Side-chain swaps in a minibinder against 5'-deoxynucleotidase

The starting design is a 92-residue helical minibinder that lies against a mostly helical surface of 5'-deoxynucleotidase and some neighbouring loops. All the structures and binding effects described here come from computational prediction, with none measured in a laboratory.

Target sequence: MTLPYSNGVNHTPSTDPATAANIDIDDVTHFLLELDALKRVNRRSYVTKTNRLENSAEHSWHLAMACWSIAEQFEIDVNHEKLLKMALIHDLGEVDAGDTFLFANSRADAHAGEREGIARLQAERGNGIKNLSEIWEAQETGRSKEAELLRVVDRILPFLLNLNTGGKTWSDHEVTRSQVTGVLRFIKDSFPSIHQWLLKQVEYATEQGWLIDR

Starting binder: GDEYREKEQEFYDTLREYAKKYGDDELVAALDAVANNPNATQADWKAFIDSAFDFFEAYEKEPDIDAFMDYIFKSGPYFLTEESIDFANAGN

The two are predicted to dock like this:
């Protein structure tokens, strides 16, 4: 515990954590603004009850809350701090690469672009999250209970938004029933009741004409 | 890294074998247009994704295809995610 000392002024100089750690506040704020850029990355699902696309920052928040809620509801034995950190940072590579969209690159290069974005943020001045790359790799390639739960919920959320915004994303992008059931298949292994519920909603969405019945 | 590229190549090789087994020449051609081809266009990728999902729909009840789909959608290549589907369907 560092005791404050006075040199004749009303200020308490020794309790400033930035001075104690020799931290440049310009660097701190620079990194905080780097994080802000994720708010400008648009996803392809709409926010319910609006006409606007979800951005990647609010997706990350929604994913963190959903993972937490599901872990509690289903009594899943996970490290909540690890889970929440994984959720909040999982799409940070999109700051530089954009949302998984292949432009002139091959499919394999999409992973490289996101990893490069994470590496840049890891090295960015003012970054206080010294294990950022480690956490990102753990959620991207790891097989922990936290990473597995994150993947399940991350695949559920876009479906829920599309279902509850009149299927607009599906219709706009000519998505088929089989494409949706394909990307949801793996959920049956760990969450069979959720998977069955999802299949019933896919039937409903197809009946509404939101998904192409192919 | 190298592990991801190996899984992607394994996926291409296995899908090609199944496409040939079930006589889906369109899928074989679409796959060969994108696999290990740095000049593949967005139209090539869309054609491949559409052909692959048409193949899965046609043969998903075959035990080997059912097992293959379980494997790839659980642990498979990144480009079969929701975002890859959106890309393929955007027509760009």
């Amino acid at each position: 515990m560092t005791l404050p000392y006075s040199n004749g002024v009303n200020h308490t100089p020794s309790t400033d954590p930035a001075t104690a750690a020799n931290i440049d506040i310009d660097d701190v704020t620079h990194f905080l603004l780097e994080l802000d850029a994720l708010k400008r990355v648009n996803r392809r699902s709409y926010v319910t009850k609006t006409n606007r696309l979800e951005n990647s920052a609010e997706h990350s928040w929604h994913l963190a809350m959903a993972c937490w809620s599901i872990a509690e509801q289903f009594e899943i034995d996970v490290n909540h701090e690890k889970l929440l950190k994984m959720a909040l940072i999982h799409d940070l590579g999109e700051v530089d690469a954009g949302d998984t969209f292949l432009f002139a690159n091959s499919r394999a290069d999409a992973h490289a672009g996101e990893r490069e974005g994470i590496a840049r943020l890891q090295a960015e001045r003012g970054n206080g999250i010294k294990n950022l790359s480690e956490i990102w790799e753990a959620q991207e390639t790891g097989r922990s209970k936290e990473a597995e739960l994150l993947r399940v919920v991350d695949r559920i959320l876009p479906f829920l938004l599309n279902l509850n915004t009149g299927g607009k994303t599906w219709s706009d992008h000519e998505v088929t029933r089989s494409q949706v059931t394909g990307v949801l298949r793996f959920i049956k292994d760990s969450f069979p009741s959720i998977h069955q519920w999802l299949l019933k909603q896919v039937e409903y969405a197809t009946e509404q004409g939101w998904l192409i019945d192919r | 890294g190298d592990e991801y590229r190996e899984k992607e190549q394994e996926f291409y090789d296995t899908l090609r074998e199944y496409a040939k087994k079930y006589g889906d020449d369109e899928l074989v051609a679409a796959l060969d247009a994108v696999a290990n081809n740095p000049n593949a266009t967005q139209a090539d990728w869309k054609a491949f994704i559409d052909s692959a999902f048409d193949f899965f729909e046609a043969y998903e009840k075959e035990p080997d295809i059912d097992a293959f789909m379980d494997y790839i959608f659980k642990s498979g290549p990144y480009f079969l995610t929701e975002e890859s589907i959106d890309f393929a369907n955007a027509g760009n």

Binder helices 3 and 4 rest Phe53 on target Ser178 and Gln179, and Phe73 on target Gly182 and Val183. Around them, binder Asp54, Glu57, Asp66 and Asp70 form salt bridges with a basic patch made of target Arg177, Arg185, Lys188 and Arg214. Helix 1 and the loop after helix 4 meet the target around Arg107 and His111, while helix 5 reaches target Phe101, Leu102 and His173. Each variant is made from the best design so far, called the reference, and compared with it.

When introduced into this binder, D66Q+N89Y impairs predicted binding. In the reference, binder Asp66 has a salt bridge and a backbone hydrogen bond with target Arg185, and binder Asn89 hydrogen-bonds to target His173 and Gln179. The variant cannot be placed reliably. Losing those polar links is a plausible cause, but the two swaps cannot be separated.

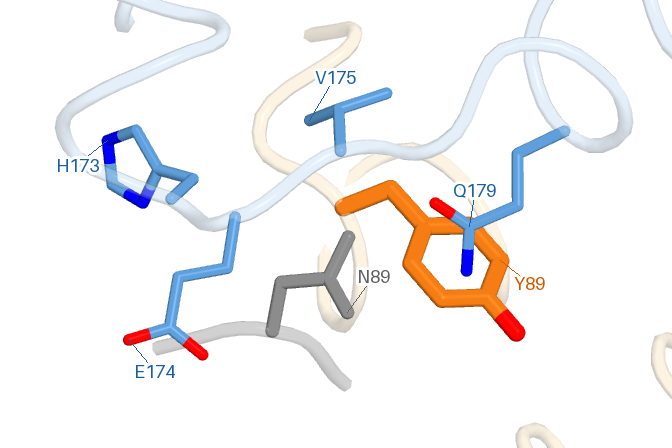
N89Y is shown with the old side chain in gray, the new one in orange, and target His173, Glu174, Val175 and Gln179 in blue. Only one of the repeated predictions is pictured each time, with dashes for its possible hydrogen bonds; the discussion ignores those that don't recur across predictions.

Relative to the reference, Y78G leaves the modelled association about the same. Binder Tyr78 lies against target Thr100 and His111, whereas glycine only grazes target Arg107, and binder Asp86 picks up contact with target His173. The aromatic ring seems dispensable, though the swap is not kept.

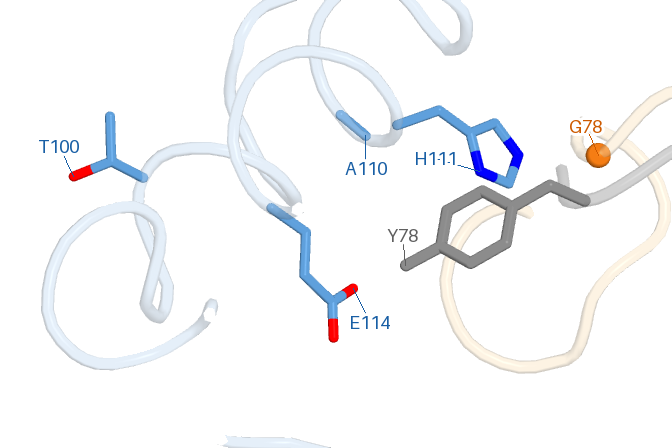
Y78G is shown beside target Thr100, Ala110, His111 and Glu114.

F73M+L80S amounts to a predicted setback. Binder Phe73 covers target Gly182 and Val183, binder Leu80 just brushes that valine, and the variant has no dependable placement. A glycine leaves a flat spot on a helix, which may suit a ring better than flexible methionine, although L80S could contribute.

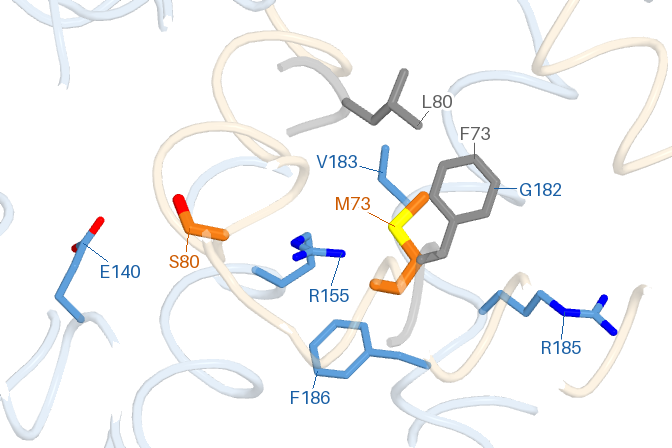
F73M+L80S is shown with target residues including Gly182, Val183, Arg185 and Phe186.

For F87K+N89R, the computed change in binding is a decrease. The swaps remove binder Phe87, which sits against target Phe101 and Leu102, along with the hydrogen-bonding binder Asn89. Where the new side chains go is uncertain, but lysine is probably a poor match for that hydrophobic loop.

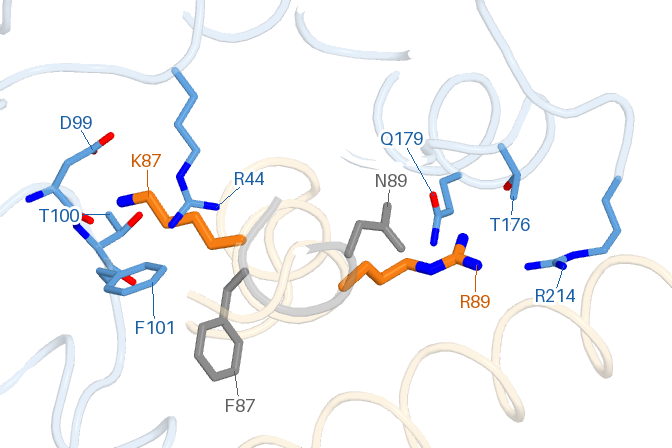
F87K+N89R is overlaid on the reference pose, with target residues including Arg44, Phe101, Gln179 and Arg214.

The binder is changed by S75D+F87W, and predicted binding is enhanced. Binder Ser75 has no stable partner, while Asp75 forms a salt bridge with target Arg143. The larger ring at binder position 87 trades target Phe101 and Leu102 for Phe103, the binder shifts, and its Tyr4 leaves target Ala108. Either the charge pair or the aromatic packing could be responsible, and both swaps enter the reference.

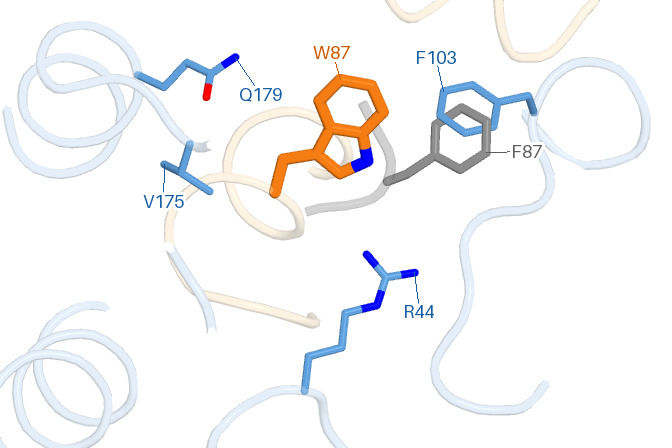
F87W is shown in the variant's pose with target Arg44, Phe103, Val175 and Gln179.

Introducing D86T+N92Q has essentially no effect on predicted binding. Binder Asp86 only skims target Arg44, while Thr86 packs against Arg44 and His173 and makes a backbone hydrogen bond to the latter. Binder position 92 stays unengaged. Further contacts appear elsewhere on helix 5, so the contacts do not explain the flat result, and neither swap is retained.

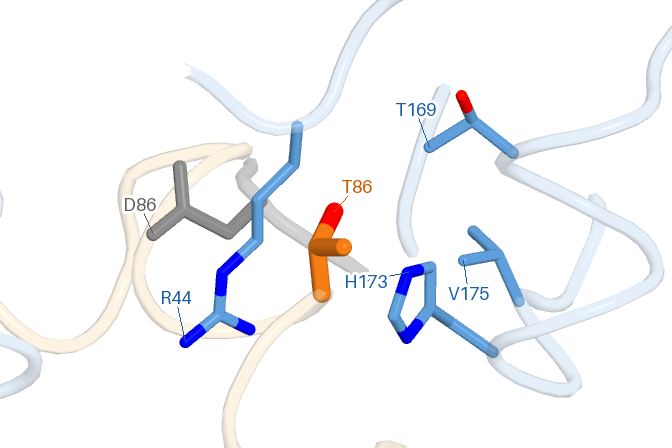
D86T is shown in the variant's pose with target Arg44, Thr169, His173 and Val175.

Compared with the reference, A88I+N89R weakens the modelled association. Neither binder position has a steady contact in the current reference, and Ile88 gains none. In a shifted pose, binder Arg89 hydrogen-bonds to the backbone of target Glu174 and touches Gln179, but also approaches target Arg214. Repulsion between the arginines may outweigh the gains.

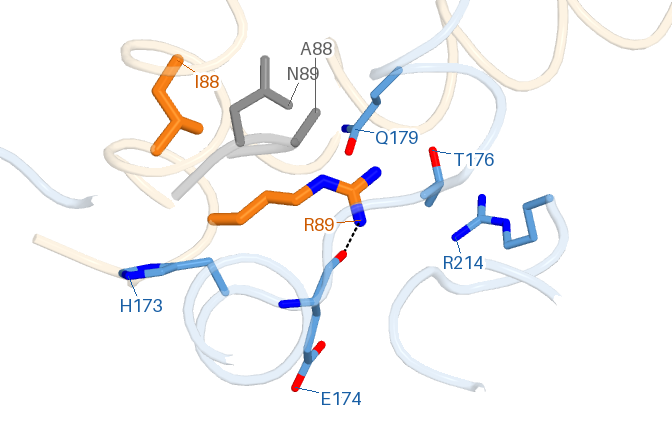
A88I+N89R is shown with target residues including Glu174, Gln179 and Arg214.

F53N+D66E comes out as a large predicted setback. Asparagine replaces the binder ring that covers target Ser178 and Gln179, while glutamate keeps the charge facing target Arg185 but lengthens its reach. No trustworthy pose emerges, so lost packing, altered salt-bridge geometry or both could be at fault.

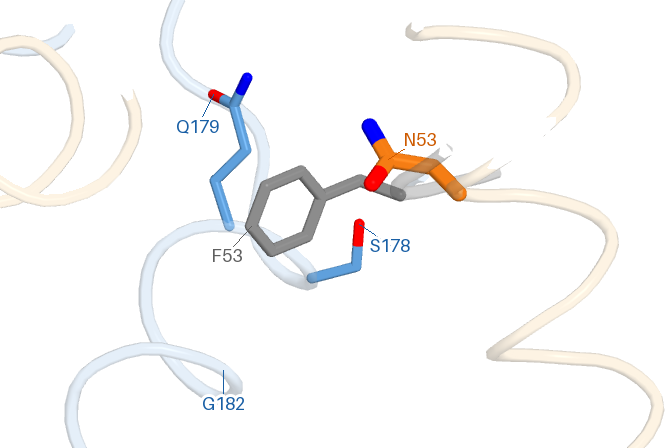
F53N is shown beside target Ser178, Gln179 and Gly182.

With N89L, computed binding decreases. Binder Asn89 has no lasting contact in the reference, yet leucine packs against target Arg155, Pro158 and Val183 and makes a backbone hydrogen bond to target Asn162. These contacts do not account for the loss, a reminder that touching more of the target need not help.

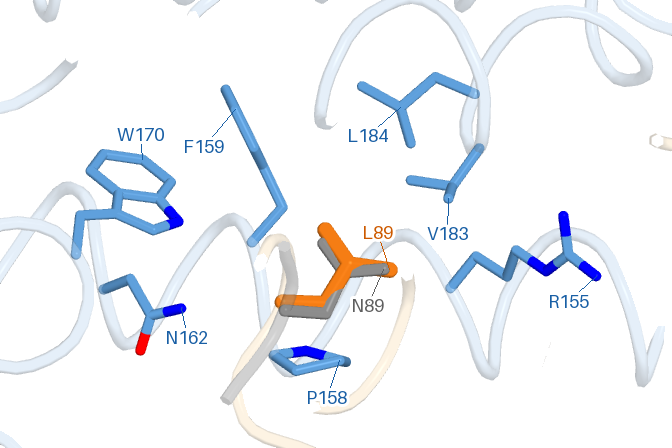
N89L is shown with target residues including Arg155, Pro158, Asn162 and Val183.

Changing the binder by F79L+E82F brings no net effect on predicted binding. Binder Leu79 keeps the contact that phenylalanine makes with target Arg107. Binder Phe82, replacing an unengaged glutamate, settles among target Arg155, Pro158, Val180, Val183 and Leu184 as the pose moves. Filling this largely hydrophobic patch again yields no evident benefit, and the reference stands.

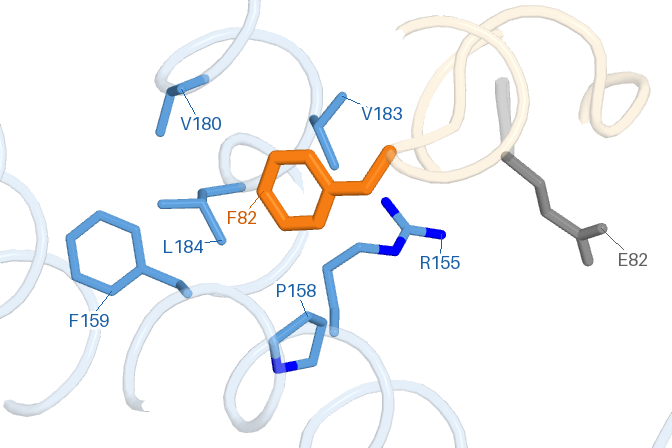
E82F is shown with target residues including Arg155, Pro158, Val180, Val183 and Leu184.

Once introduced, F73I+G91S severely impairs predicted binding. In the reference, binder Phe73 rests on target Gly182 and binder Gly91 has no regular partner. The variant finds no convincing pose. Suspicion falls on the lost ring, though the swap at 91 is not tested alone.

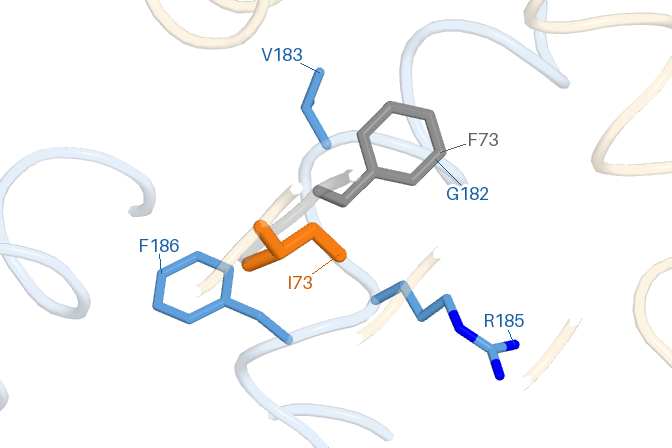
F73I is shown beside target Gly182, Val183, Arg185 and Phe186.

Against the reference, F73V+E83D greatly weakens the modelled association. Binder Glu83 makes only glancing contact with target Phe101 beforehand, and the variant's placement is again unresolved. Valine and isoleucine are both beta-branched, so they may cover target Gly182 poorly and sit less comfortably in helix 4. Every Phe73 replacement fares worse, though always alongside a second swap.

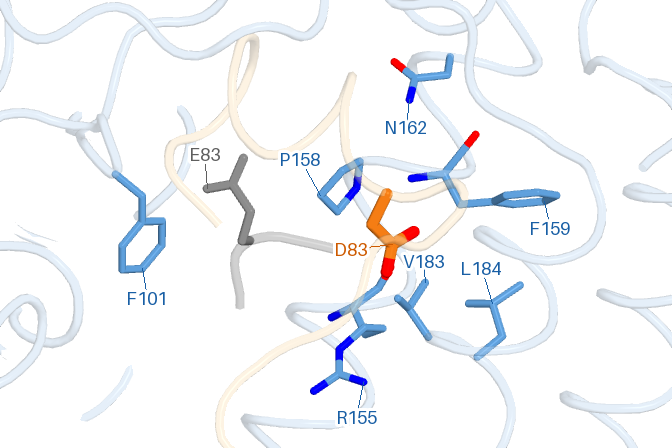
E83D is overlaid on the reference pose, with target residues including Phe101, Arg155 and Asn162.

Y78H+D86L amounts to a large predicted improvement. Binder position 78 moves its packing from target His111 to Arg107, and binder Leu86 nestles against target Arg44, Thr169 and His173, where aspartate hardly reaches Arg44. As the pose shifts, binder Asp50 gains a hydrogen bond to target Gln179 and binder Phe53 loses contact with target Ser178. Leucine may fill its site better than aspartate or the smaller threonine, but neither swap is isolated. Both are carried forward.

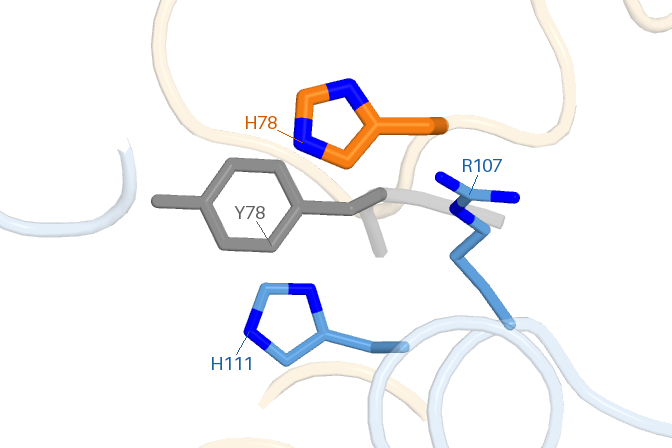
Y78H is shown beside target Arg107 and His111.

For H78E, the computed change in binding is an increase. Binder His78 simply leans on target Arg107, whereas Glu78 makes a backbone hydrogen bond to it and a hydrogen bond to target His111. Binder Lys74 also gains a salt bridge with target Asp189. These polar links apparently outweigh the like charge of nearby target Glu140, and this variant becomes the reference.

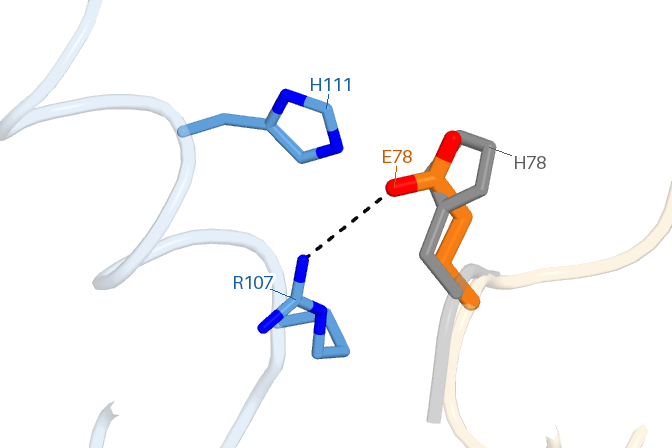
H78E is shown beside target Arg107 and His111.

The binder takes on I85A+W87M, and a large impairment in predicted binding follows. Alanine loses the contact of binder Ile85 with target Gln179. Methionine gives up the packing of binder Trp87 on target Leu102 and Phe103 for faint contacts elsewhere. The binder moves and its Leu86 leaves target Arg44, suggesting that one or both bulky side chains help seat helix 5.

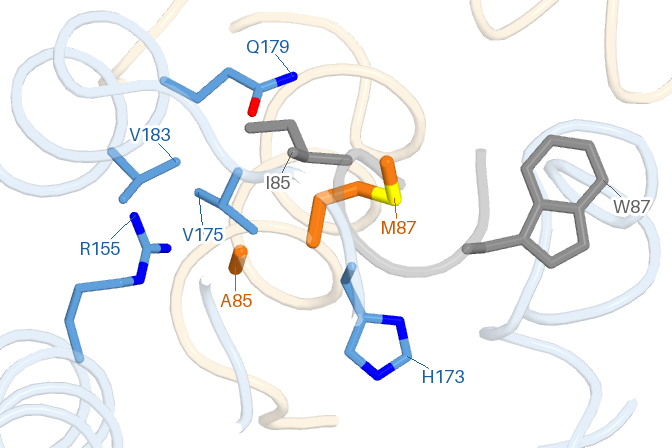
I85A+W87M is shown with target residues including His173, Val175 and Gln179.

Introduced on its own, D66R sharply impairs predicted binding. The salt bridge and backbone hydrogen bond from binder Asp66 to target Arg185 disappear, leaving Arg66 scarcely in contact, and binder Glu78 loses its hydrogen bond to target His111. The likely cause is a positive charge facing an arginine that previously paired with an acid.

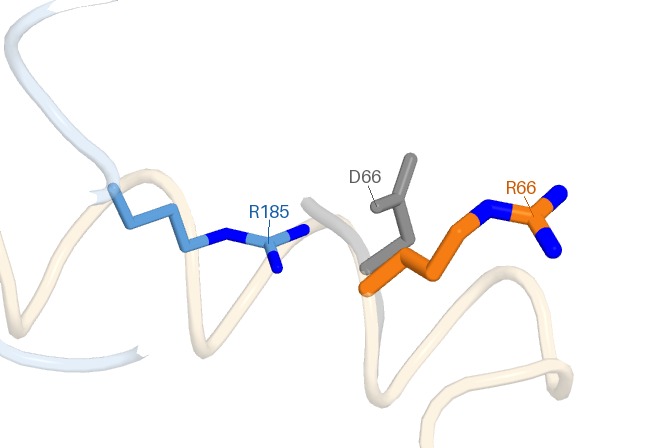
D66R is shown beside target Arg185.

Relative to the reference, P38L+E78T weakens the modelled association. Binder position 38 only grazes target Asn105 either way, while binder Thr78 loses the hydrogen bonds to target Arg107 and His111. That fits a useful role for glutamate, although removing a loop proline may also matter.

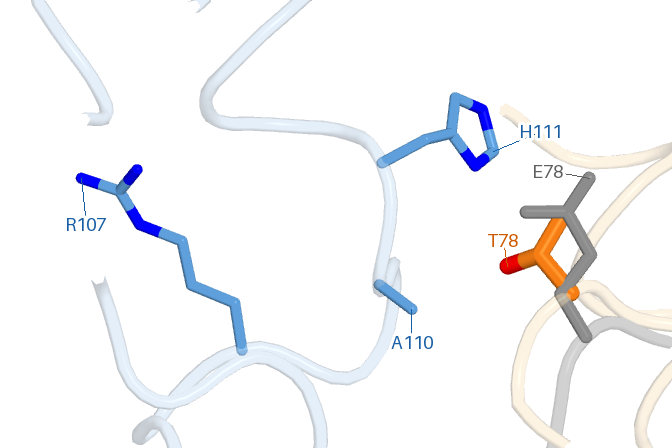
E78T is shown beside target Arg107, Ala110 and His111.

The best design overall is the H78E variant, which differs from the start by S75D+Y78E+D86L+F87W. It is predicted to bind far better than the start, with a confidently modelled interface.

Final binder: GDEYREKEQEFYDTLREYAKKYGDDELVAALDAVANNPNATQADWKAFIDSAFDFFEAYEKEPDIDAFMDYIFKDGPEFLTEESILWANAGN

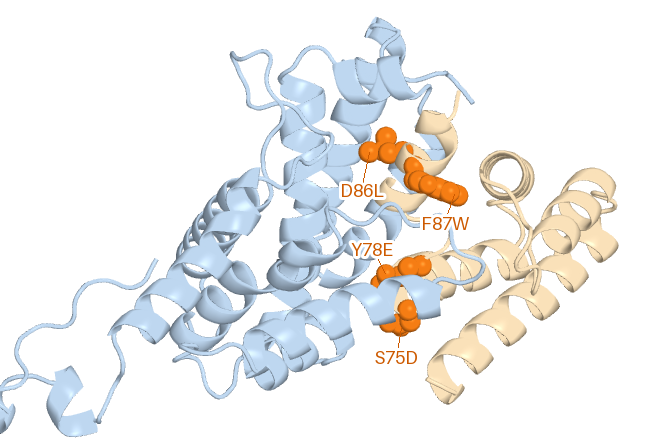
The whole final complex is shown with the target in pale blue, the binder in pale orange, and the side chains that differ from the start as orange spheres.

Against this target, the predictions favor acids facing the basic patch, at binder positions 54, 57, 66 and 70, with the most direct evidence for Asp66 opposite target Arg185. They also favor a hydrogen-bonding glutamate at binder position 78, beside target Arg107 and His111. On the less certain evidence of paired swaps, they favor binder Asp75 near target Arg143, phenylalanines at 53 and 73 along the target helix bearing Gln179 and Gly182, and bulky hydrophobic Ile85, Leu86 and Trp87 on binder helix 5.

The predictions disfavor a positive charge at binder position 66, smaller side chains at the aromatic positions, and tyrosine, arginine or leucine in place of binder Asn89. Extra hydrophobic packing around target Pro158 shows no predicted benefit in the variants that make it.